# Fitting a small helical binder to a LytTR-type domain

The site on this HTH LytTR-type domain-containing protein from Prevotellaceae poses a problem of mixed chemistry. Oily side chains from a helix, several strands and a loop lie among serines and exposed backbone groups. A binder has to cover the greasy parts while compensating any polar group it takes away from water.

The target sequence: MDKKYILLSNSNTLIKIPIECLVCIMSDGSYSIVSLIDRTTYTFSFNLHSFEIFLESQLGLESQKFIRVGKSLIVNSEYIFSIDIQKQEIVLSDHEMRIKLHQKASKEALKELKSIIEESINKKRIKI

The starting design, a 73-residue minibinder: GKSVEEFLEELMEAAKNGDARGIAKAVNSVAEELPKEEREEFFARAFEKLGEYDSPKYKQYAEFVRNLKLAVQ

Every structure and binding outcome here is a computer prediction, with nothing measured. Each step applies a few substitutions to the incumbent, the best design so far, and is compared with it.

1. Binder Phe64, on helix 4, rests against target Phe46, Ser50, Ile53 and Phe54, while Leu70 grazes the target's strands. Would predicted binding suffer with Phe64→Ala + Leu70→Val? Yes, severely, and the starting design stays. No reliable bound arrangement emerges. Losing the ring probably empties the hydrophobic center of the interface, though the shortened leucine may contribute.

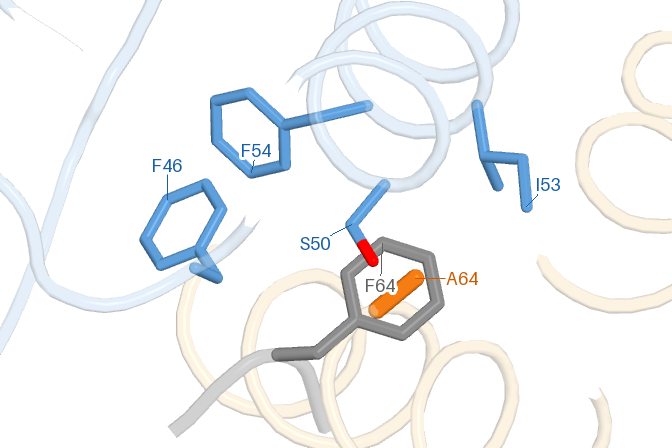
Phe64→Ala beside target Phe46, Ser50, Ile53 and Phe54, with the old side chain gray, the new one orange and target residues blue. Only one of the repeated predictions is pictured each time, with dashes for its possible hydrogen bonds; the text counts only contacts that most of the models share.

2. Binder Gln60 hydrogen-bonds to the backbone of target Ser45, whereas binder Ser29 and Pro35 make no lasting contact. Does Ser29→Gly + Pro35→Ser + Gln60→Glu help or harm modelled binding? Neither, really, so it is not kept. Glu60 gives up the bond and leans on target Phe46, perhaps an even trade.

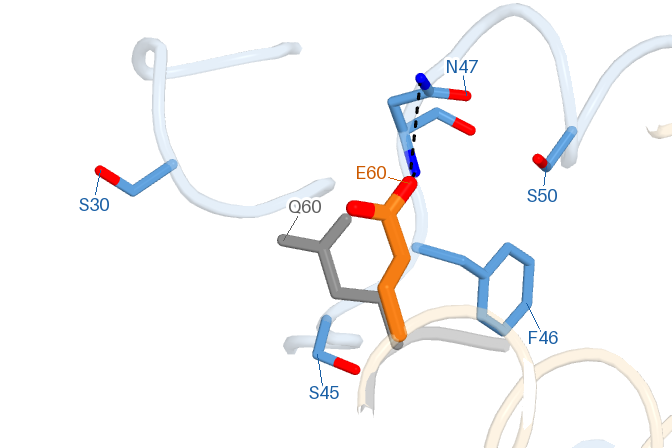
Gln60→Glu near target Ser45, Phe46 and Asn47.

3. On binder helix 2, Ala24 skims target Ile53 and Ala26 has no regular partner; Gln60 still bonds to target Ser45. Is Ala24→Val + Ala26→Val + Gln60→Glu predicted to be affinity-enhancing, affinity-reducing or neutral? Affinity-enhancing, and all three are carried forward. Val24 brushes target Ile53 and Ser57, Glu60 lies against target Ser45 and Phe46, and binder Leu68 now meets target Phe54. The valines may adjust how the helices sit, but no substitution can be credited alone.

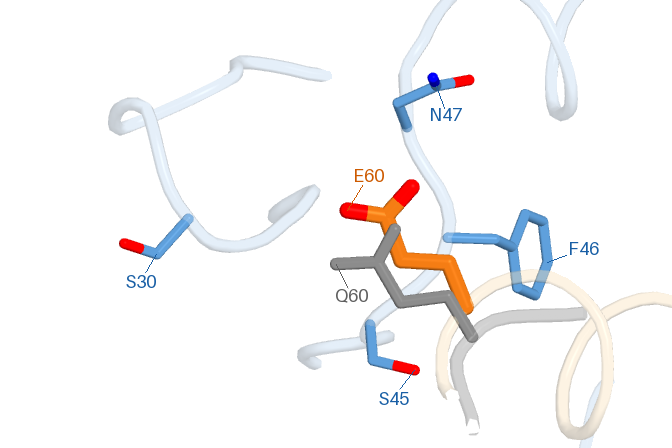
Gln60→Glu with target Ser30, Ser45, Phe46 and Asn47.

4. Binder Glu63 hydrogen-bonds to both the side chain and backbone of target Ser45, and binder Asn67 to the backbone of target Ser9. With Glu63→Ser + Asn67→Met, is the binder expected to hold on any differently? Yes, it loses hold badly, and the pair is dropped. No convincing complex forms. Serine is probably too short to replace glutamate, and methionine lacks asparagine's hydrogen-bonding amide.

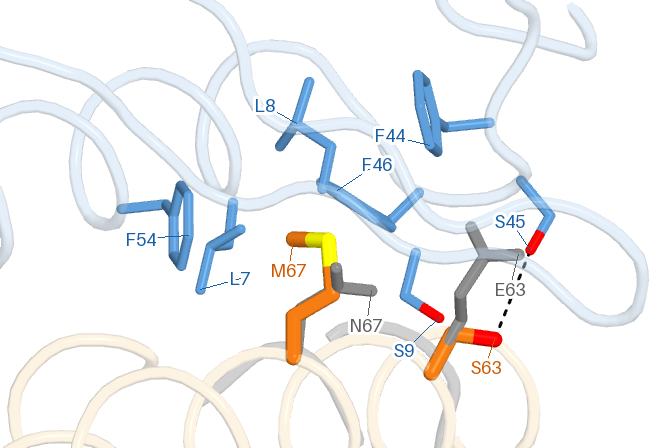
Glu63→Ser and Asn67→Met among target Leu8, Ser9, Ser45 and Phe46.

5. The binder's Val24 and Leu68 touch the target helix, and its Glu63 lies along target Phe44, Ser45 and Phe46. Does Val24→Leu + Glu63→Tyr + Leu68→Met gain or lose predicted affinity? It loses a great deal, so the incumbent stands. The binder's placement becomes uncertain, plausibly because a bulky tyrosine cannot reproduce glutamate's bonds, although the other changes could matter too.

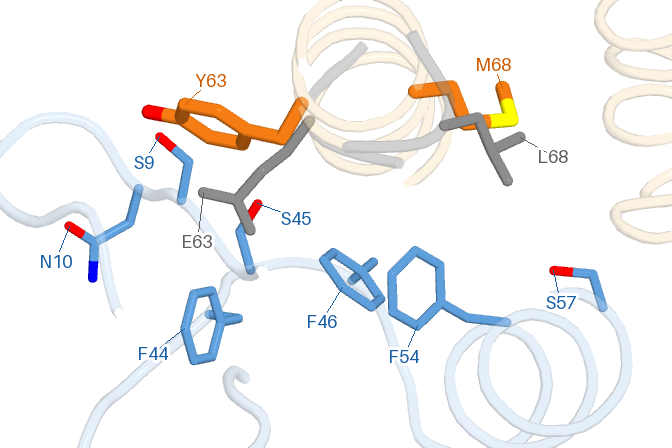
Glu63→Tyr and Leu68→Met laid onto the incumbent's pose, near target Ser45, Phe46 and Phe54.

6. Binder Phe64 and Asn67 both press against target Phe46 and Phe54. Is Phe64→Val + Asn67→Tyr a predicted improvement over the incumbent? No, it is a long step backward and is discarded. With no dependable docking to inspect, one can only infer that a ring added a helical turn away does not replace the one removed.

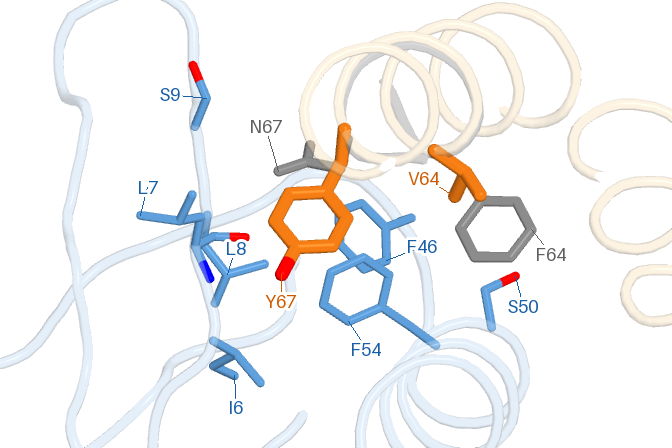
Phe64→Val and Asn67→Tyr laid onto the incumbent's pose, near target Leu8, Phe46 and Phe54.

7. Binder Glu60 rests on the target's Ser45 loop, while binder Asn67 contacts target Leu8, Ser9, Phe46 and Phe54. If Glu60→Asp + Asn67→Ser were made, would computed binding suffer? Yes, and the incumbent remains. Asp60 gains a hydrogen bond to target Ser45. Ser67 keeps the backbone bond to target Ser9 but no longer reaches Phe46, suggesting that packing matters here alongside hydrogen bonding.

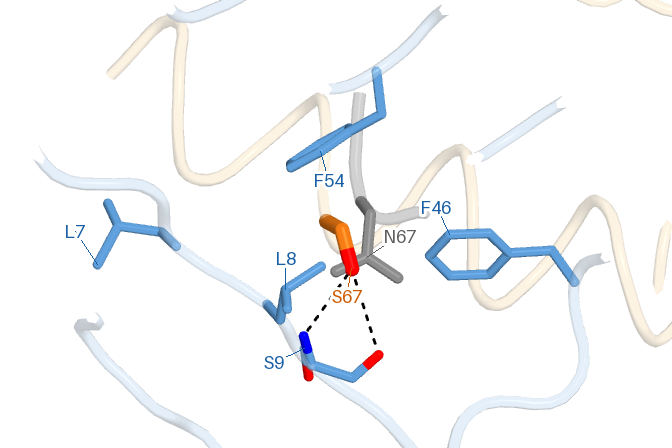
Asn67→Ser beside target Leu8, Ser9, Phe46 and Phe54.

8. Binder Asn28 now has no consistent contact, and binder Ala71 only just reaches target Gln58. Does Asn28→Gln + Ala71→Asn help or harm predicted binding? It helps, and both join the incumbent. Asn71 hydrogen-bonds to the backbone of target Leu7 and nestles against Phe54 and Gln58, while binder Leu70 settles onto target Leu8 and Leu14. Anchoring the helix end to the strand is a plausible reason, though Gln28, which grazes target Ser57, may share the credit.

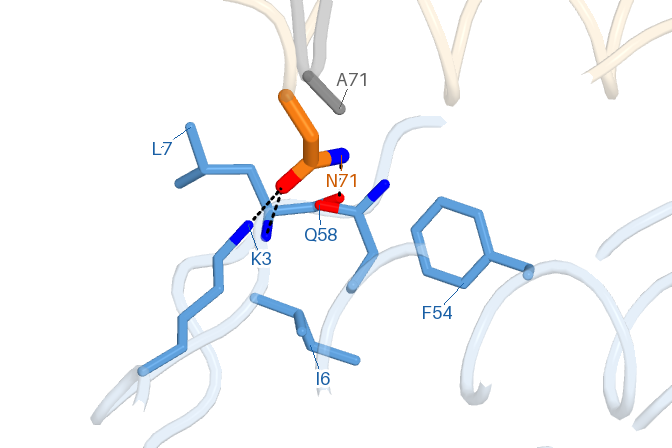
Ala71→Asn near target Leu7, Phe54 and Gln58.

9. Binder Lys59 brushes target Ser45, Phe64 sits on the target's phenylalanines, and Leu70 on its strand leucines. Should we expect Lys59→Val + Phe64→Glu + Leu70→Val to enhance affinity, reduce it or leave it alone? It sharply reduces predicted affinity and is set aside. The binder finds no well-defined position. Burying a carboxylate among aromatic rings would be costly, and valine may fall short of the leucines.

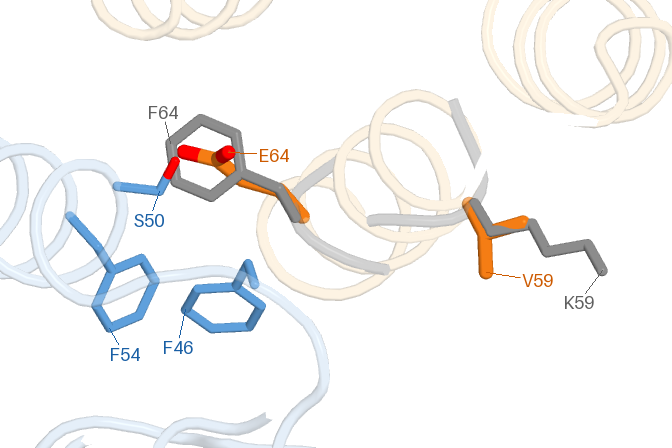
Lys59→Val and Phe64→Glu laid onto the incumbent's pose, with target Phe46, Ser50 and Phe54.

10. The binder's Val24 meets target Ser57, its Lys59 skims target Ser45, and its Asn71 bonds to target Leu7. Does Val24→Ala + Lys59→Tyr + Asn71→Thr gain or lose modelled affinity? It loses heavily, and nothing is kept. Thr71 bonds to target Gln58 instead of the strand, and binder Leu68 and Leu70 each shed packing. The missing backbone bond may be responsible, along with the smaller Ala24.

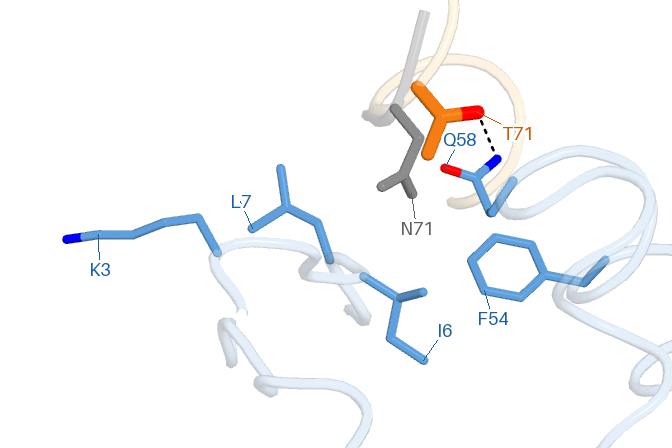
Asn71→Thr near target Leu7, Phe54 and Gln58.

11. Binder Ala20 touches target Ile53, while binder Pro56 stays off the interface. If we swap in Ala20→Val + Pro56→Lys, does the predicted grip change? Yes, the binder holds on better, and this becomes the incumbent. Val20 spreads across target His49, Ser50 and Ile53. Fuller coverage of that helix is the likely benefit, although Lys56, still without a target partner, could act through the binder's own fold.

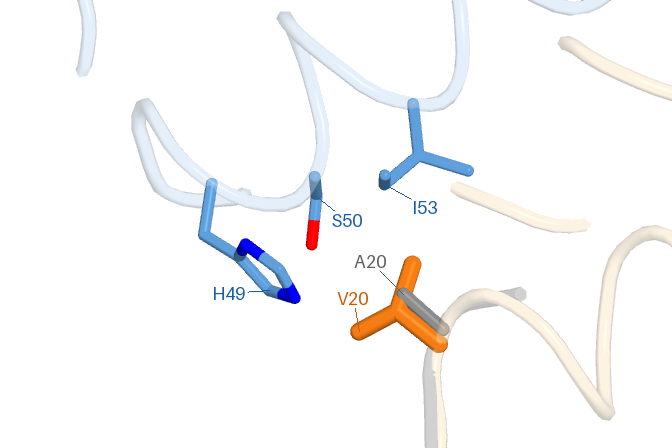
Ala20→Val beside target His49, Ser50 and Ile53.

12. Binder Val24 now lies on target Ile53, and binder Glu63 retains its bonds to target Ser45. Does Val24→Phe + Glu63→Val improve on the incumbent's computed binding? No, it falls far behind and is dropped. Phe24 adds contact with target Ser57, but Val63 merely rests against the loop, and binder Phe64 parts from target Phe46. Extra hydrophobic bulk apparently cannot repay the lost hydrogen bonds.

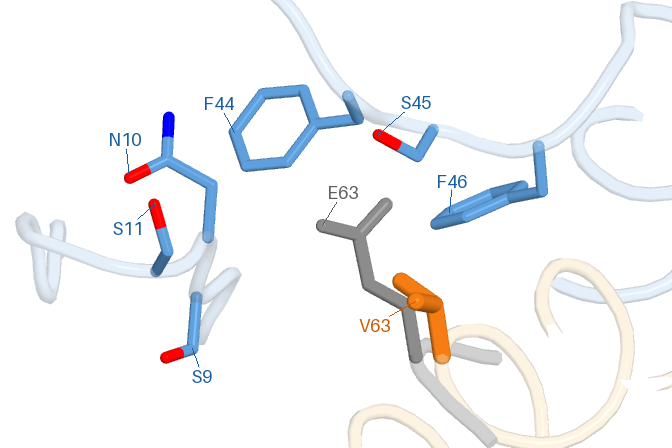
Glu63→Val beside target Phe44, Ser45 and Phe46.

13. Neither Asp54, in a binder loop, nor Lys69, on helix 4, stays in touch with the target. Would predicted binding suffer with Asp54→Asn + Lys69→Glu? No, it holds steady, leaving the incumbent in place. The new residues also stay off the interface, which probably explains why the charge changes matter little.

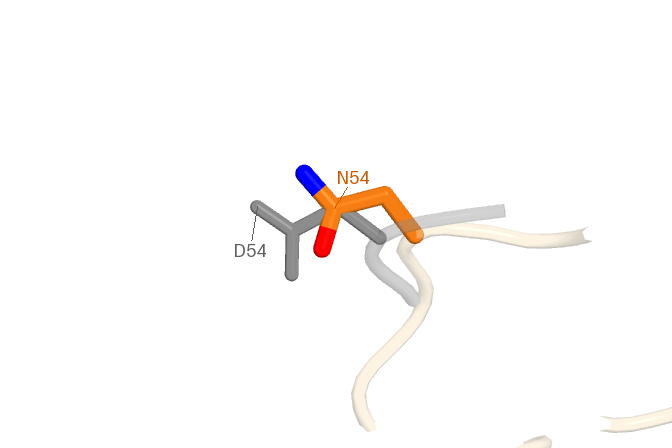
Asp54→Asn, with no target residue close enough to draw.

14. Binder Tyr61, like binder Asp54, has no persistent target contact. Is Asp54→Asn + Tyr61→Asn expected to help or harm binding? It harms predicted binding greatly and is discarded. No trustworthy complex appears, and direct contacts do not explain why. Since Asp54→Asn is tolerated in step 13, suspicion falls on losing Tyr61, which may support the binder's fold.

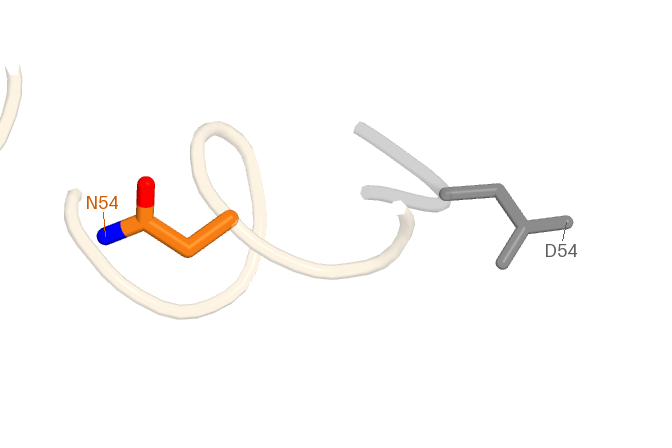
Asp54→Asn laid onto the incumbent's pose, with no target residue near enough to show.

15. The binder's Glu63 bonds to the target loop, its Phe64 covers the aromatic patch, and its Asn71 bonds to the strand. Is Glu63→Gln + Phe64→Met + Asn71→Thr computed to be affinity-enhancing, affinity-reducing or neutral? Strongly affinity-reducing, so the incumbent stays. Gln63 keeps the bonds to target Ser45 and Met64 keeps the ring's neighbors, but Thr71 lets go of target Leu7. The cost could lie there, or in the lost charge and aromatic shape.

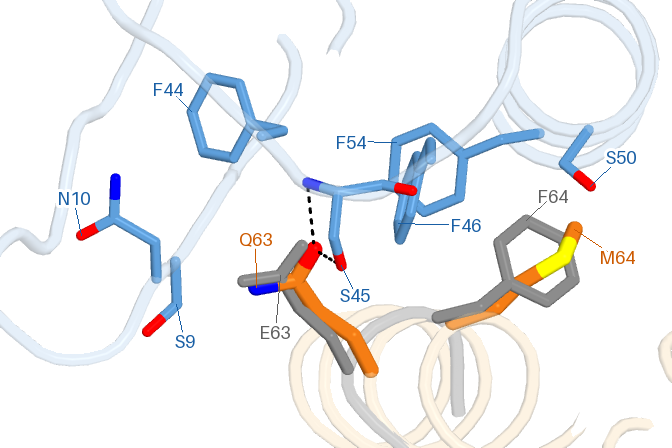
Glu63→Gln and Phe64→Met among target Ser45, Phe46, Ser50 and Phe54.

16. Binder Phe64 contacts target Phe46, Ser50 and Phe54, and binder Asn67 bonds to target Ser9. With Phe64→His + Asn67→Trp, does the modelled binder hold on any differently? Yes, far more weakly, and neither is retained. Yet Trp67 keeps the backbone bond and reaches target Phe44 and Phe51, while His64 occupies the old patch. Histidine may be too polar, or tryptophan may shift the binder, whose Val20 loses target His49 and Ser50.

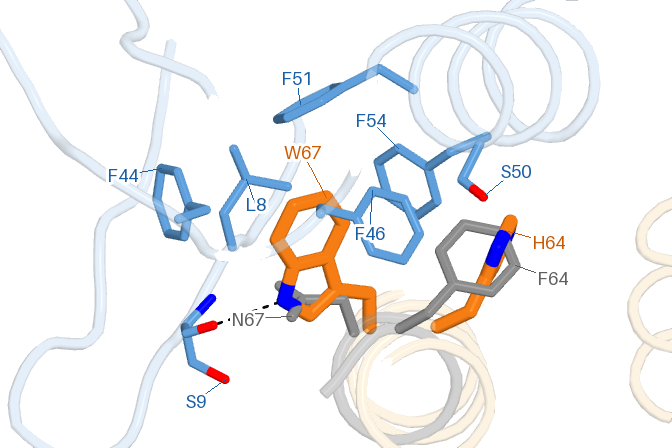
Phe64→His and Asn67→Trp among target Phe44, Phe46, Phe51 and Phe54.

17. Binder Lys59 grazes target Ser45, binder Glu63 bonds to it, and binder Leu70 covers target Leu7, Leu8 and Leu14. Does Lys59→Glu + Glu63→Leu + Leu70→Phe gain or lose predicted affinity? It loses by a wide margin and is set aside. Glu59 is out of contact, Leu63 keeps only target Phe46, and Phe70 touches only target Ser9. A polar anchor and a hydrophobic one seem to be lost together.

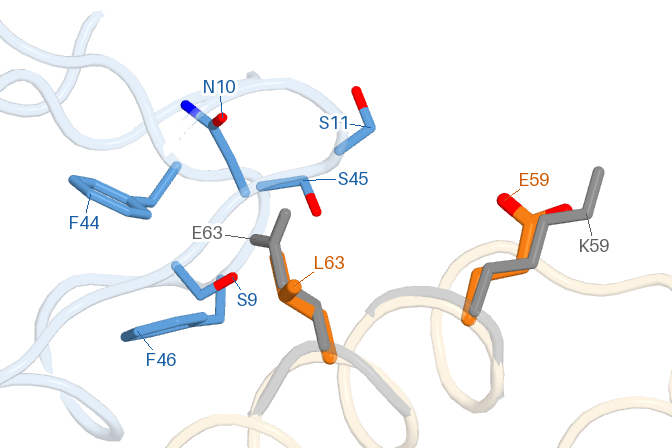
Lys59→Glu and Glu63→Leu with target Phe44, Ser45 and Phe46.

18. The binder's Val20 and Val24 share target Ile53, while its Glu63 holds the target loop. Is Val20→Ile + Val24→Ile + Glu63→Ala a predicted improvement over the incumbent? No, it is a step backward and is not adopted. The isoleucines preserve the helix contacts and add target Ser57, but Ala63 hardly reaches the loop. Its missing hydrogen bonds probably outweigh any better packing.

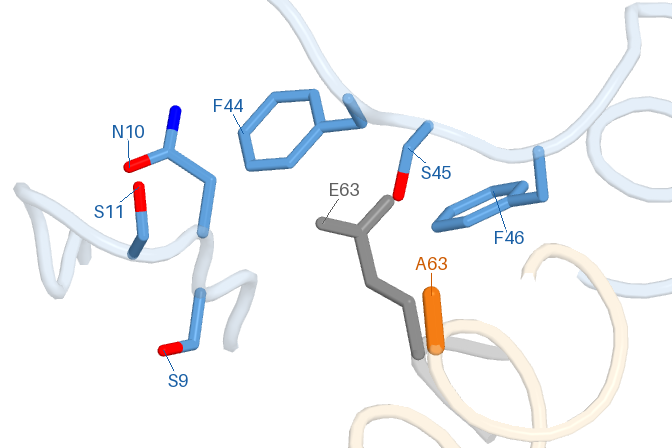
Glu63→Ala beside target Phe44, Ser45 and Phe46.

19. Binder Gln28 lightly touches target Ser57, and binder Asn71 bonds to the backbone of target Leu7. If Gln28→Asn + Asn71→Glu were made, would modelled binding suffer? Yes, so the incumbent stands. Glu71 keeps a backbone bond and adds a salt bridge to target Lys3, but Asn28 falls out of contact and binder Leu70 leaves target Leu8 and Leu14. The new charge pair may be worth less than that packing.

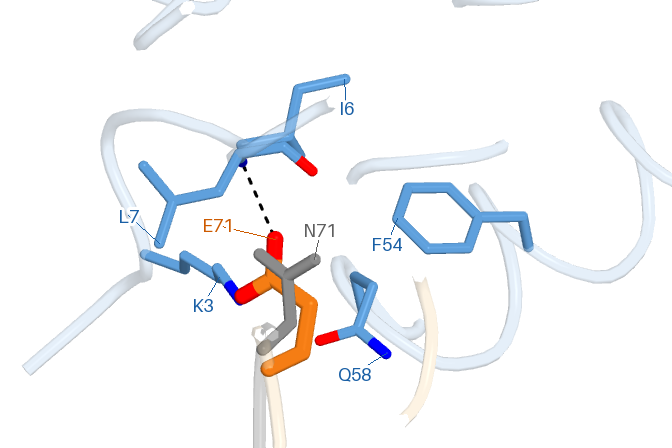
Asn71→Glu near target Lys3, Leu7, Phe54 and Gln58.

The best design overall comes from step 11 and is predicted to bind far better than the start, with a confidently modelled interface. It carries Ala20→Val + Ala24→Val + Ala26→Val + Asn28→Gln + Pro56→Lys + Gln60→Glu + Ala71→Asn.

Its sequence: GKSVEEFLEELMEAAKNGDVRGIVKVVQSVAEELPKEEREEFFARAFEKLGEYDSKKYKEYAEFVRNLKLNVQ

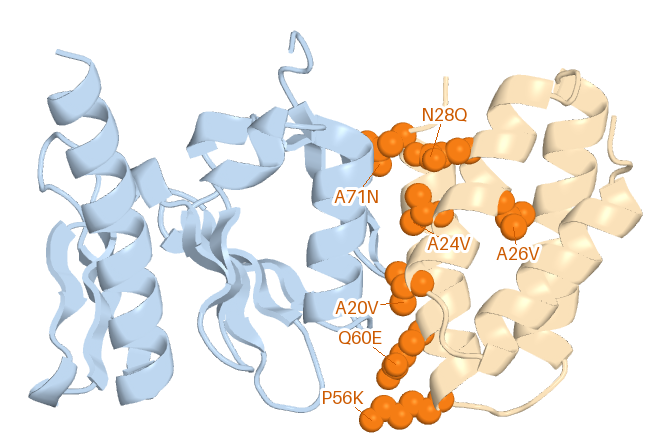
The final complex, with the target pale blue, the binder pale orange and side chains that differ from the start as orange spheres.

For this target, the predictions favor a helix with a hydrophobic center and precisely placed polar groups. On binder helix 4, Phe64 covers target Phe46 and Phe54, Leu68 adds to that patch, and Leu70 meets the target's strand leucines. Binder Glu63 hydrogen-bonds to target Ser45, while binder Asn67 and Asn71 bond to the target backbone at Ser9 and Leu7. On helix 2, modest hydrophobic side chains suit positions 20 and 24, flanking target Ile53, and binder Arg21 pairs with target Glu56.

The same predictions argue against replacing binder Glu63, Phe64, Asn67 or Leu70, or exchanging Asn71 for threonine or glutamate. Every such variant fares worse, although each carries other substitutions too. Binder Tyr61 also looks worth keeping despite its lack of target contact. The favored approach is to preserve this core and modestly enlarge the alanines around it, with valine facing the target helix and asparagine where the strand backbone is within reach.